# Design review of a minibinder against Carrier domain-containing protein

Target, Carrier domain-containing protein: MNTAPRYIALRRILSESARLDVPVDQIEDATDLYDHGLSSLATVQIMLAVEDAFDIEIPDAMLTRRLFQSIDSLAAAVLSLAVNKAEV

Starting binder: MSRSESREERLERQLEELEEHIAELEKYVPAITSLEGAEAFREYWLDEAENNWPALVAVDIVYARLKRALQ

All structures and binding effects here were computed rather than measured, and these predictions may be mistaken.

## The S40 site and the surrounding target helices

The first variant made D60->L in binder helix 3, where the aspartate had hydrogen-bonded to the side chain and backbone of target S40. With this mutation, binding was predicted to be far poorer. No reliable complex emerged, probably because leucine, although similar in size, cannot accept those hydrogen bonds.

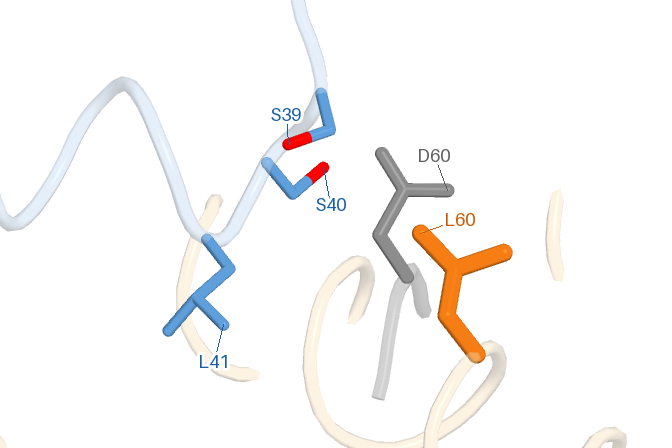
Binder D60->L beside target S39, S40 and L41, with the old side chain gray, the new one orange and target residues blue. Throughout, dashed lines are the polar contacts of just the one model drawn; a bond that most other predictions lack is treated as absent in the text.

R7->H/R10->Y/L11->I/L46->Y replaced two arginines that both paired with target E51, R7 also with D52, and leucines lying against target L48 and R65. In this variant, predicted recognition of the target was much poorer, and the binder's placement was uncertain. Losing positive charge opposite an acidic patch was a plausible cause, though no mutation was isolated.

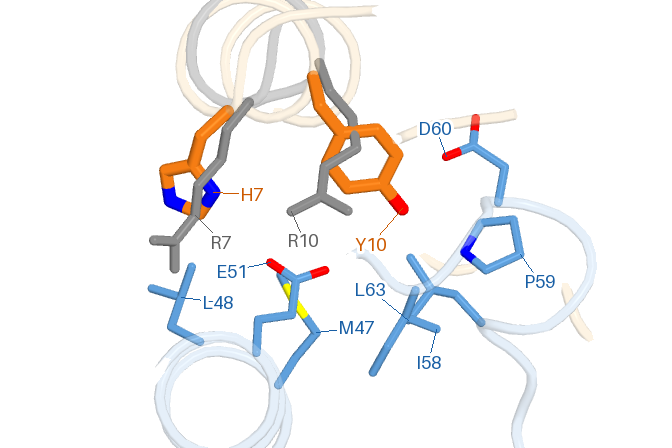
R10->Y and R7->H laid onto the parent's pose, near target L48, E51, I58 and D60.

Q14->F/E50->A/W53->F/V57->L changed the binder's contacts with target D60, R65 and a largely hydrophobic patch, where W53 touched T43, V44, M47 and L63 and V57 touched L41 and V44. Against the parent sequence, these mutations were predicted to leave a far weaker binder. Without a dependable structure, the loss could not be assigned to any one of them.

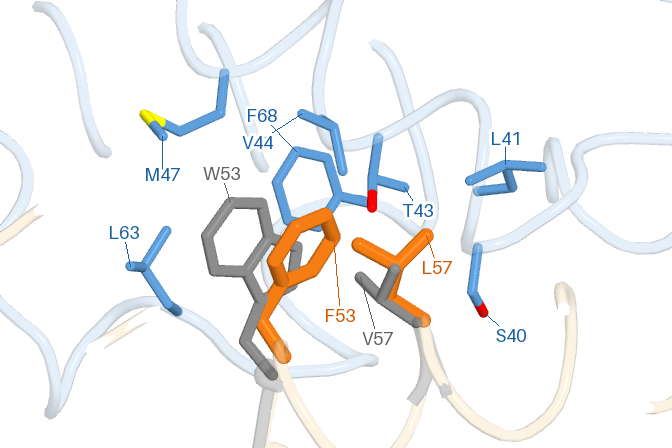
W53->F and V57->L laid onto the parent's pose, near target L41, V44, M47 and L63.

R42->V/L46->M/D47->A/V57->N altered helix 2, which grazed target L38 and S39 and leaned on R65, along with the valine covering target L41 and V44. The variant performed far worse than the parent sequence in the predictions and found no settled position. A polar amide facing hydrophobic side chains may have contributed.

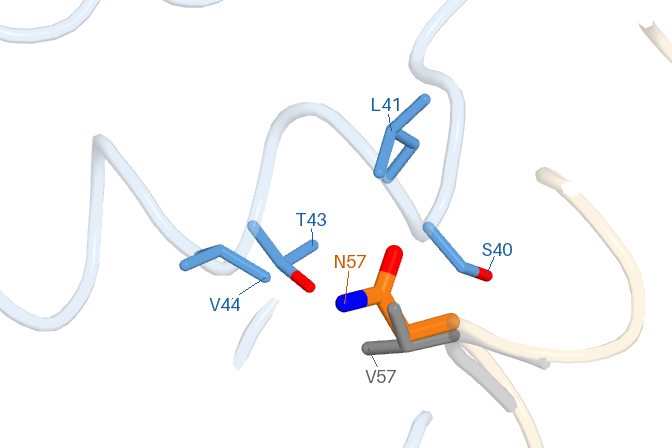
V57->N laid onto the parent's pose, near target S40, L41, T43 and V44.

## The binder's loop and helices around target R65

R7->F/E50->D/L56->V/I61->L replaced the arginine bridging target E51 and D52, two residues contacting target R65, and the isoleucine against target L41. Predicted affinity was much lower than for the parent sequence, with no trustworthy arrangement of the chains. Removing the arginine's charge was the sharpest chemical change, but the subtler substitutions could also have mattered.

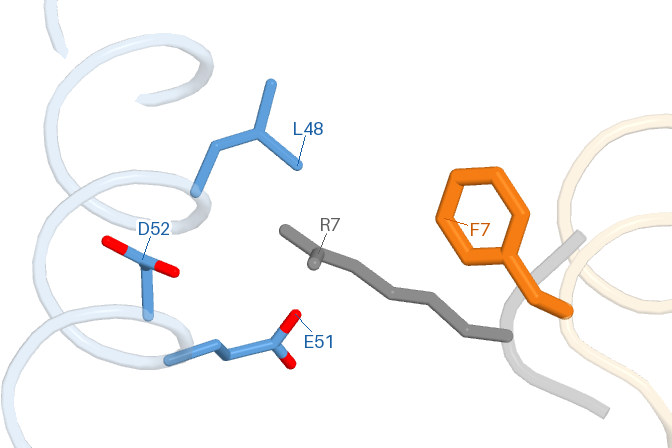
R7->F beside target L48, E51 and D52.

E50->A alone changed a binder loop residue whose backbone hydrogen-bonded to that of target R65. With this mutation, binding was expected to be better, and the variant became the parent sequence. Alanine kept the backbone bond. The contacts did not explain the gain, though a small side chain may let the loop sit more comfortably.

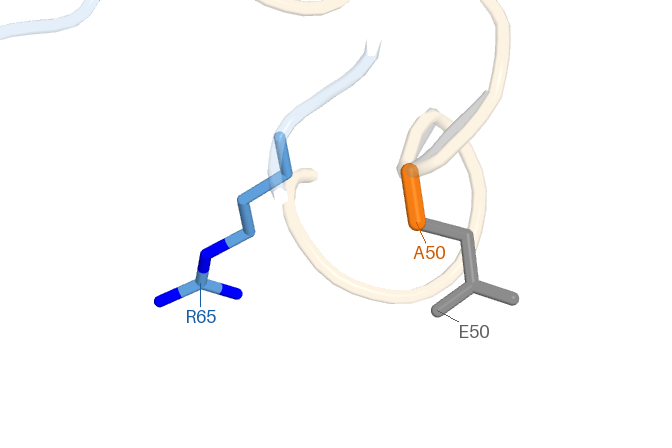
E50->A beside target R65.

R7->N/L46->D/L56->P/D60->R affected binder residues touching target L48, E51 and D52 (R7), R65 (L46 and L56), T64 (L56) and S40 (D60). Modelled recognition was far poorer, and no clear binding mode remained. Proline could have distorted helix 3, while arginine could not replace aspartate as a hydrogen-bond acceptor.

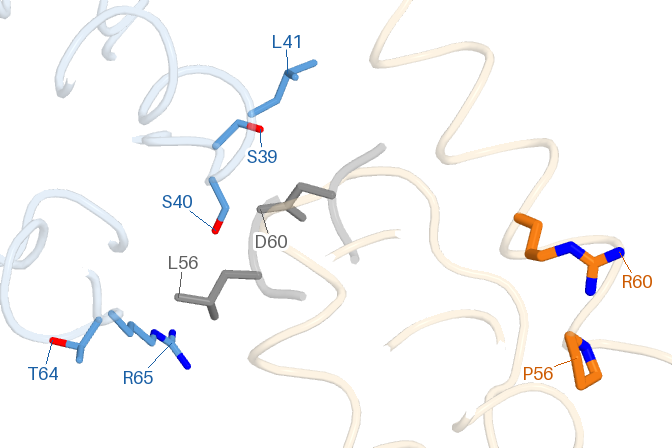
Binder D60->R and L56->P laid onto the parent's pose, near target S40, T64 and R65.

R7->V/R13->N/N51->H/W53->I removed arginines paired with target E51, D52 and D60, an asparagine brushing target L63 and T64, and the tryptophan on the hydrophobic patch. Against the parent sequence, this was predicted to give a much poorer binder. Its position was unresolved, perhaps because salt bridges and a broad aromatic surface disappeared together.

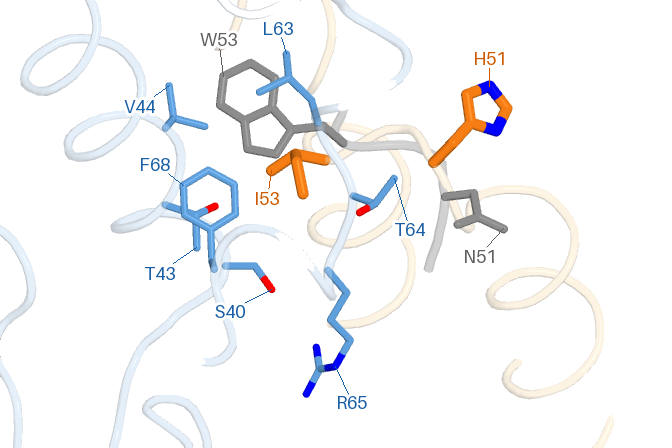
W53->I and N51->H near target T43, V44, L63, T64 and F68.

S4->E/E8->I/D47->E/N51->D changed two binder residues with no lasting target contact and two that only skimmed target L63, T64 or R65. The variant was predicted to perform worse than the parent sequence. Binder E47 and D51 remained marginal, while binder R3 gained a salt bridge to target D55 and V57 lost contact with target L41. The new ion pair may not have repaid the lost packing.

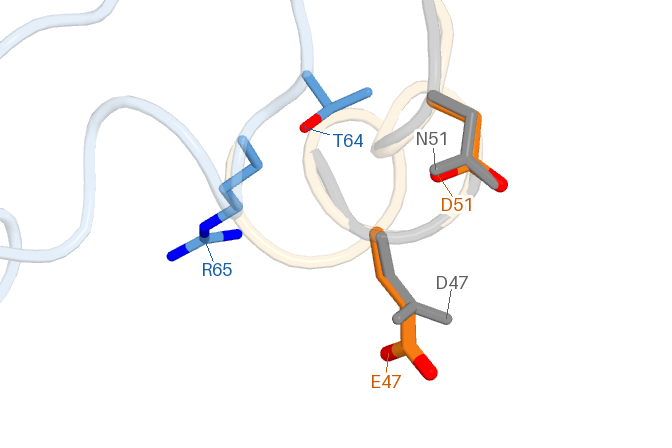
N51->D and D47->E beside target T64 and R65.

## The hydrophobic patch and its edges

M1->N/S4->G/Q14->F/W53->F altered two noncontacting residues near the binder's amino terminus, the glutamine bonded to target D60, and the tryptophan that covered the patch and bonded to target T43 and L63. Predicted affinity was higher, and this variant became the parent sequence.

F53 gave up those hydrogen bonds but nestled against target T43, V44, M47, L63 and F68. F14 reached target V44 and N1 bonded to target E57, although helix 1 lost its contacts with target L48 and R7 left target E51. Broader nonpolar coverage may have outweighed the losses. Since F14, A50 and F53 were now tolerated together, V57->L became a suspect in the earlier variant containing them, though the amino termini also differed.

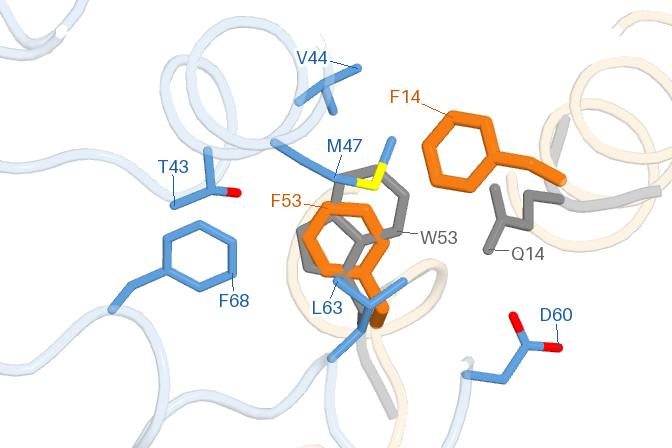
W53->F and Q14->F near target T43, V44, M47, D60, L63 and F68.

L15->R/I32->V/E48->V/V57->I changed just one contacting binder residue, V57, which rested on target V44. With these mutations, binding was predicted to be better, and all four were carried into the parent sequence. I57 stayed on target V44, F14 moved from target V44 to M47, L11 regained target L48, and R10 paired with target D60. Minor contacts with target T64 and R65 were lost. The larger isoleucine may have adjusted the fit, but the other mutations could have acted through the binder's fold.

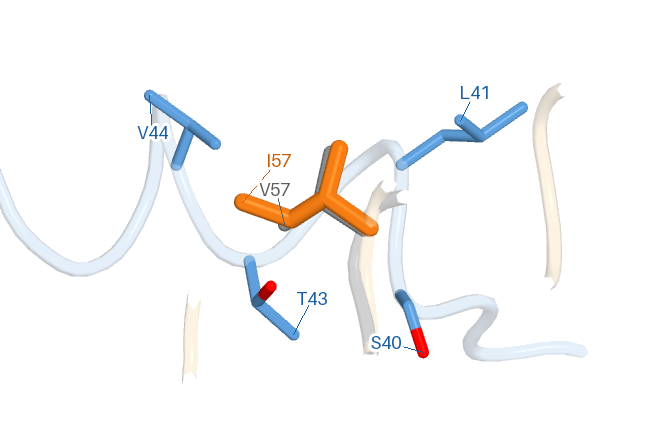
V57->I beside target S40, L41, T43 and V44.

F53->Q replaced the ring lying among target T43, V44, M47, L63 and F68. In this variant, computed recognition was far poorer, and no convincing complex formed. As a single mutation, it suggested that the patch depends on a large nonpolar group, which a flexible amide cannot supply.

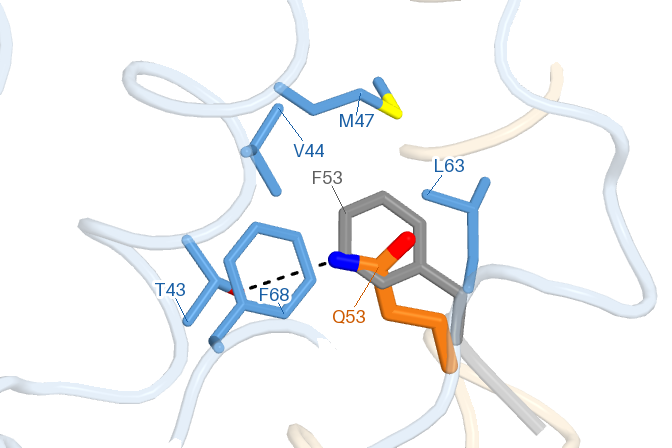
F53->Q among target T43, V44, M47, L63 and F68.

L46->F enlarged a helix 2 residue that by then only grazed target S40 and R65. Against the parent sequence, it was predicted to leave a much weaker binder. The ring did lie against target R65, so the contacts offered no clear explanation. Its bulk may have disturbed the neighboring helices.

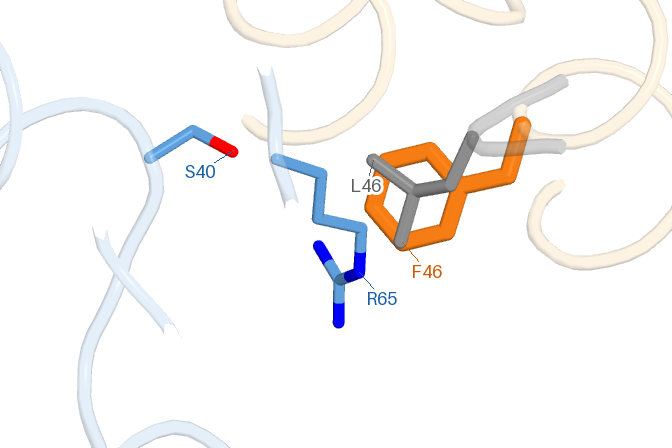
L46->F beside target S40 and R65.

## Binder helix 3 and the adjoining loop

N1->M/F14->Q/I57->V/D60->E restored three starting residues and lengthened the binder aspartate bonded to target S40. N1 had touched target E57, F14 target M47, D60 and L63, and I57 target V44. The variant performed far worse than the parent sequence in the predictions and could not be placed reliably. Glutamate may have overshot the S40 site, but the reversions confounded that reading.

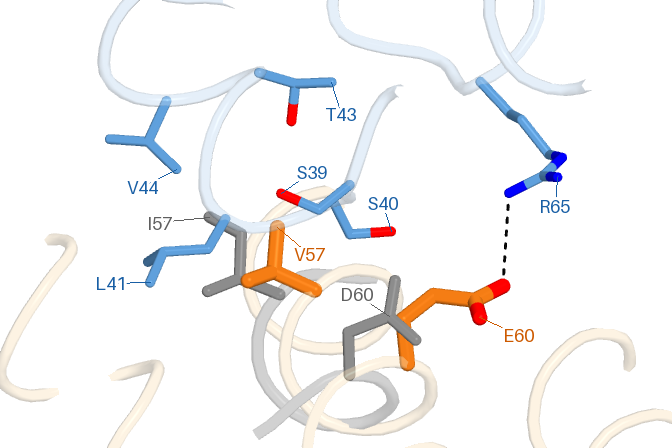
Binder D60->E and I57->V near target S40, L41, T43 and V44.

R3->N/L56->F/I57->H/I61->Q replaced an arginine just reaching target D60 and the helix 3 residues contacting target S40 and R65 (L56), V44 (I57) and L41 (I61). Predicted affinity was lower than for the parent sequence. H57 added hydrogen bonds to target S40 and T43, and F56 lay against target T64 and R65. However, Q61 left target L41, N1 left target E57, and binder D60 lost its bond to the target S40 backbone. The added contacts apparently did not make up for those displaced.

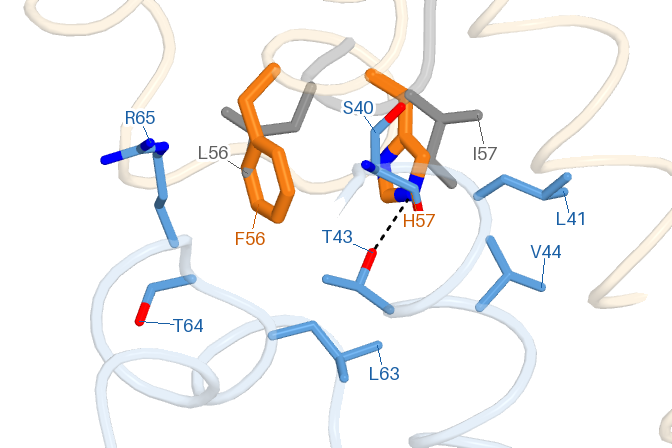
I57->H and L56->F near target S40, T43, V44, T64 and R65.

A50->H changed the loop alanine whose backbone bonded to target R65. With this mutation, binding was expected to be far poorer. Histidine lost that bond and merely brushed target T64 and R65, while binder F14 slid from target M47, D60 and L63 to V44. The ring probably kept the loop from approaching closely, consistent with alanine's earlier advantage over glutamate.

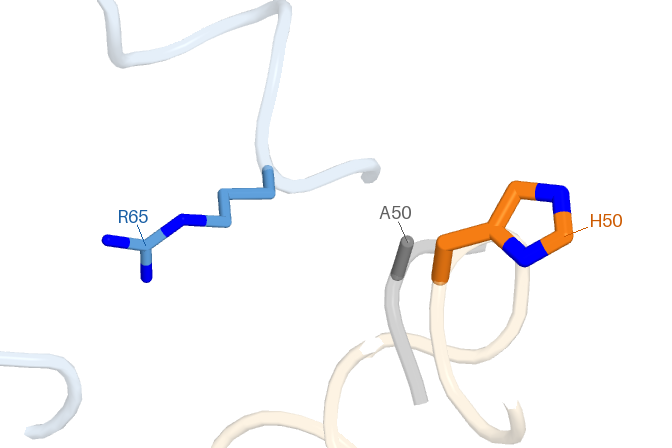
A50->H beside target R65.

R7->V/F14->V/A50->H/N51->Y altered the salt bridge to target D52, the ring on target M47, D60 and L63, and the loop contacts with target R65 and T64. Predicted recognition was much poorer, with no well-defined complex. A50->H had been damaging alone and may have sufficed, so little could be inferred about the others.

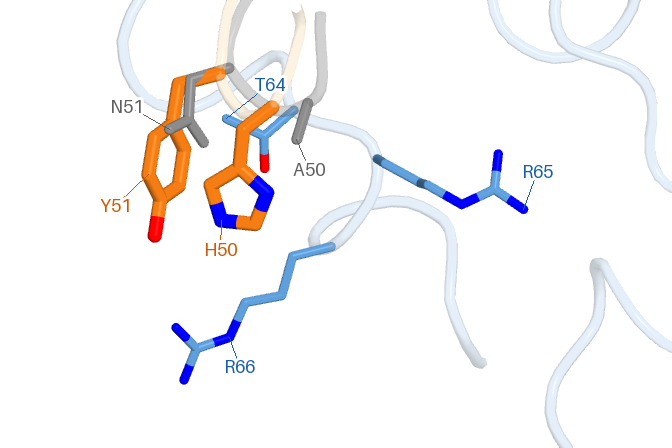
N51->Y and A50->H beside target T64, R65 and R66.

D60->H replaced the binder aspartate that bonded to target S40 and touched L41. Against the parent sequence, it was predicted to give a far poorer binder, whose placement was again uncertain. Histidine can form hydrogen bonds, yet it proved damaging just as leucine had, suggesting that the site favors a compact carboxylate.

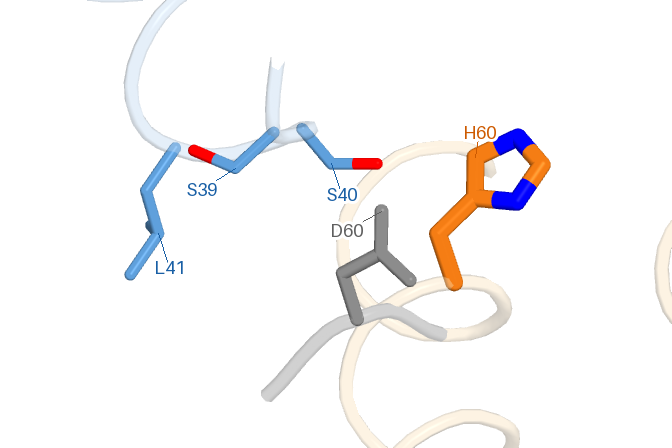
Binder D60->H beside target S39, S40 and L41.

## The interface as a whole

The best design carried M1->N/S4->G/Q14->F/L15->R/I32->V/E48->V/E50->A/W53->F/V57->I. It was predicted to bind far better than the starting binder, through a confidently modelled interface.

Best design: NSRGESREERLERFREELEEHIAELEKYVPAVTSLEGAEAFREYWLDVAANNFPALIAVDIVYARLKRALQ

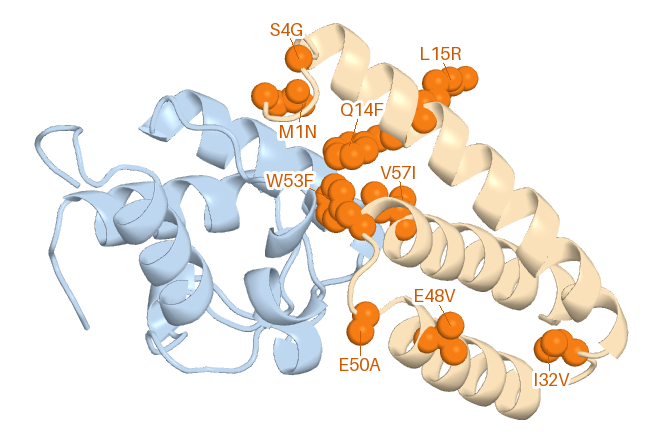
The final complex, with the target pale blue, the binder pale orange and side chains that differ from the start as orange spheres.

The predictions favored a hydrophobic center held between polar anchors. Single mutations gave the firmest guidance: aspartate at binder position 60 to bond with target S40, a large nonpolar ring at 53 to cover the patch around target V44, M47 and L63, and a small residue at 50 so the backbone could meet target R65.

Less direct evidence, from combined mutations and contacts, favored binder F14 beside target M47, I57 on target V44, I61 on target L41 and L11 on target L48. Binder arginines 7, 10 and 13 complemented the acidic edge formed by target E51, D52, E57 and D60.

The predictions disfavored leucine or histidine at binder position 60, glutamine at 53, histidine at 50 and phenylalanine at 46. More tentatively, they argued against removing the interface arginines of helix 1, or adding hydrogen bonds at the expense of the aspartate's hold on target S40.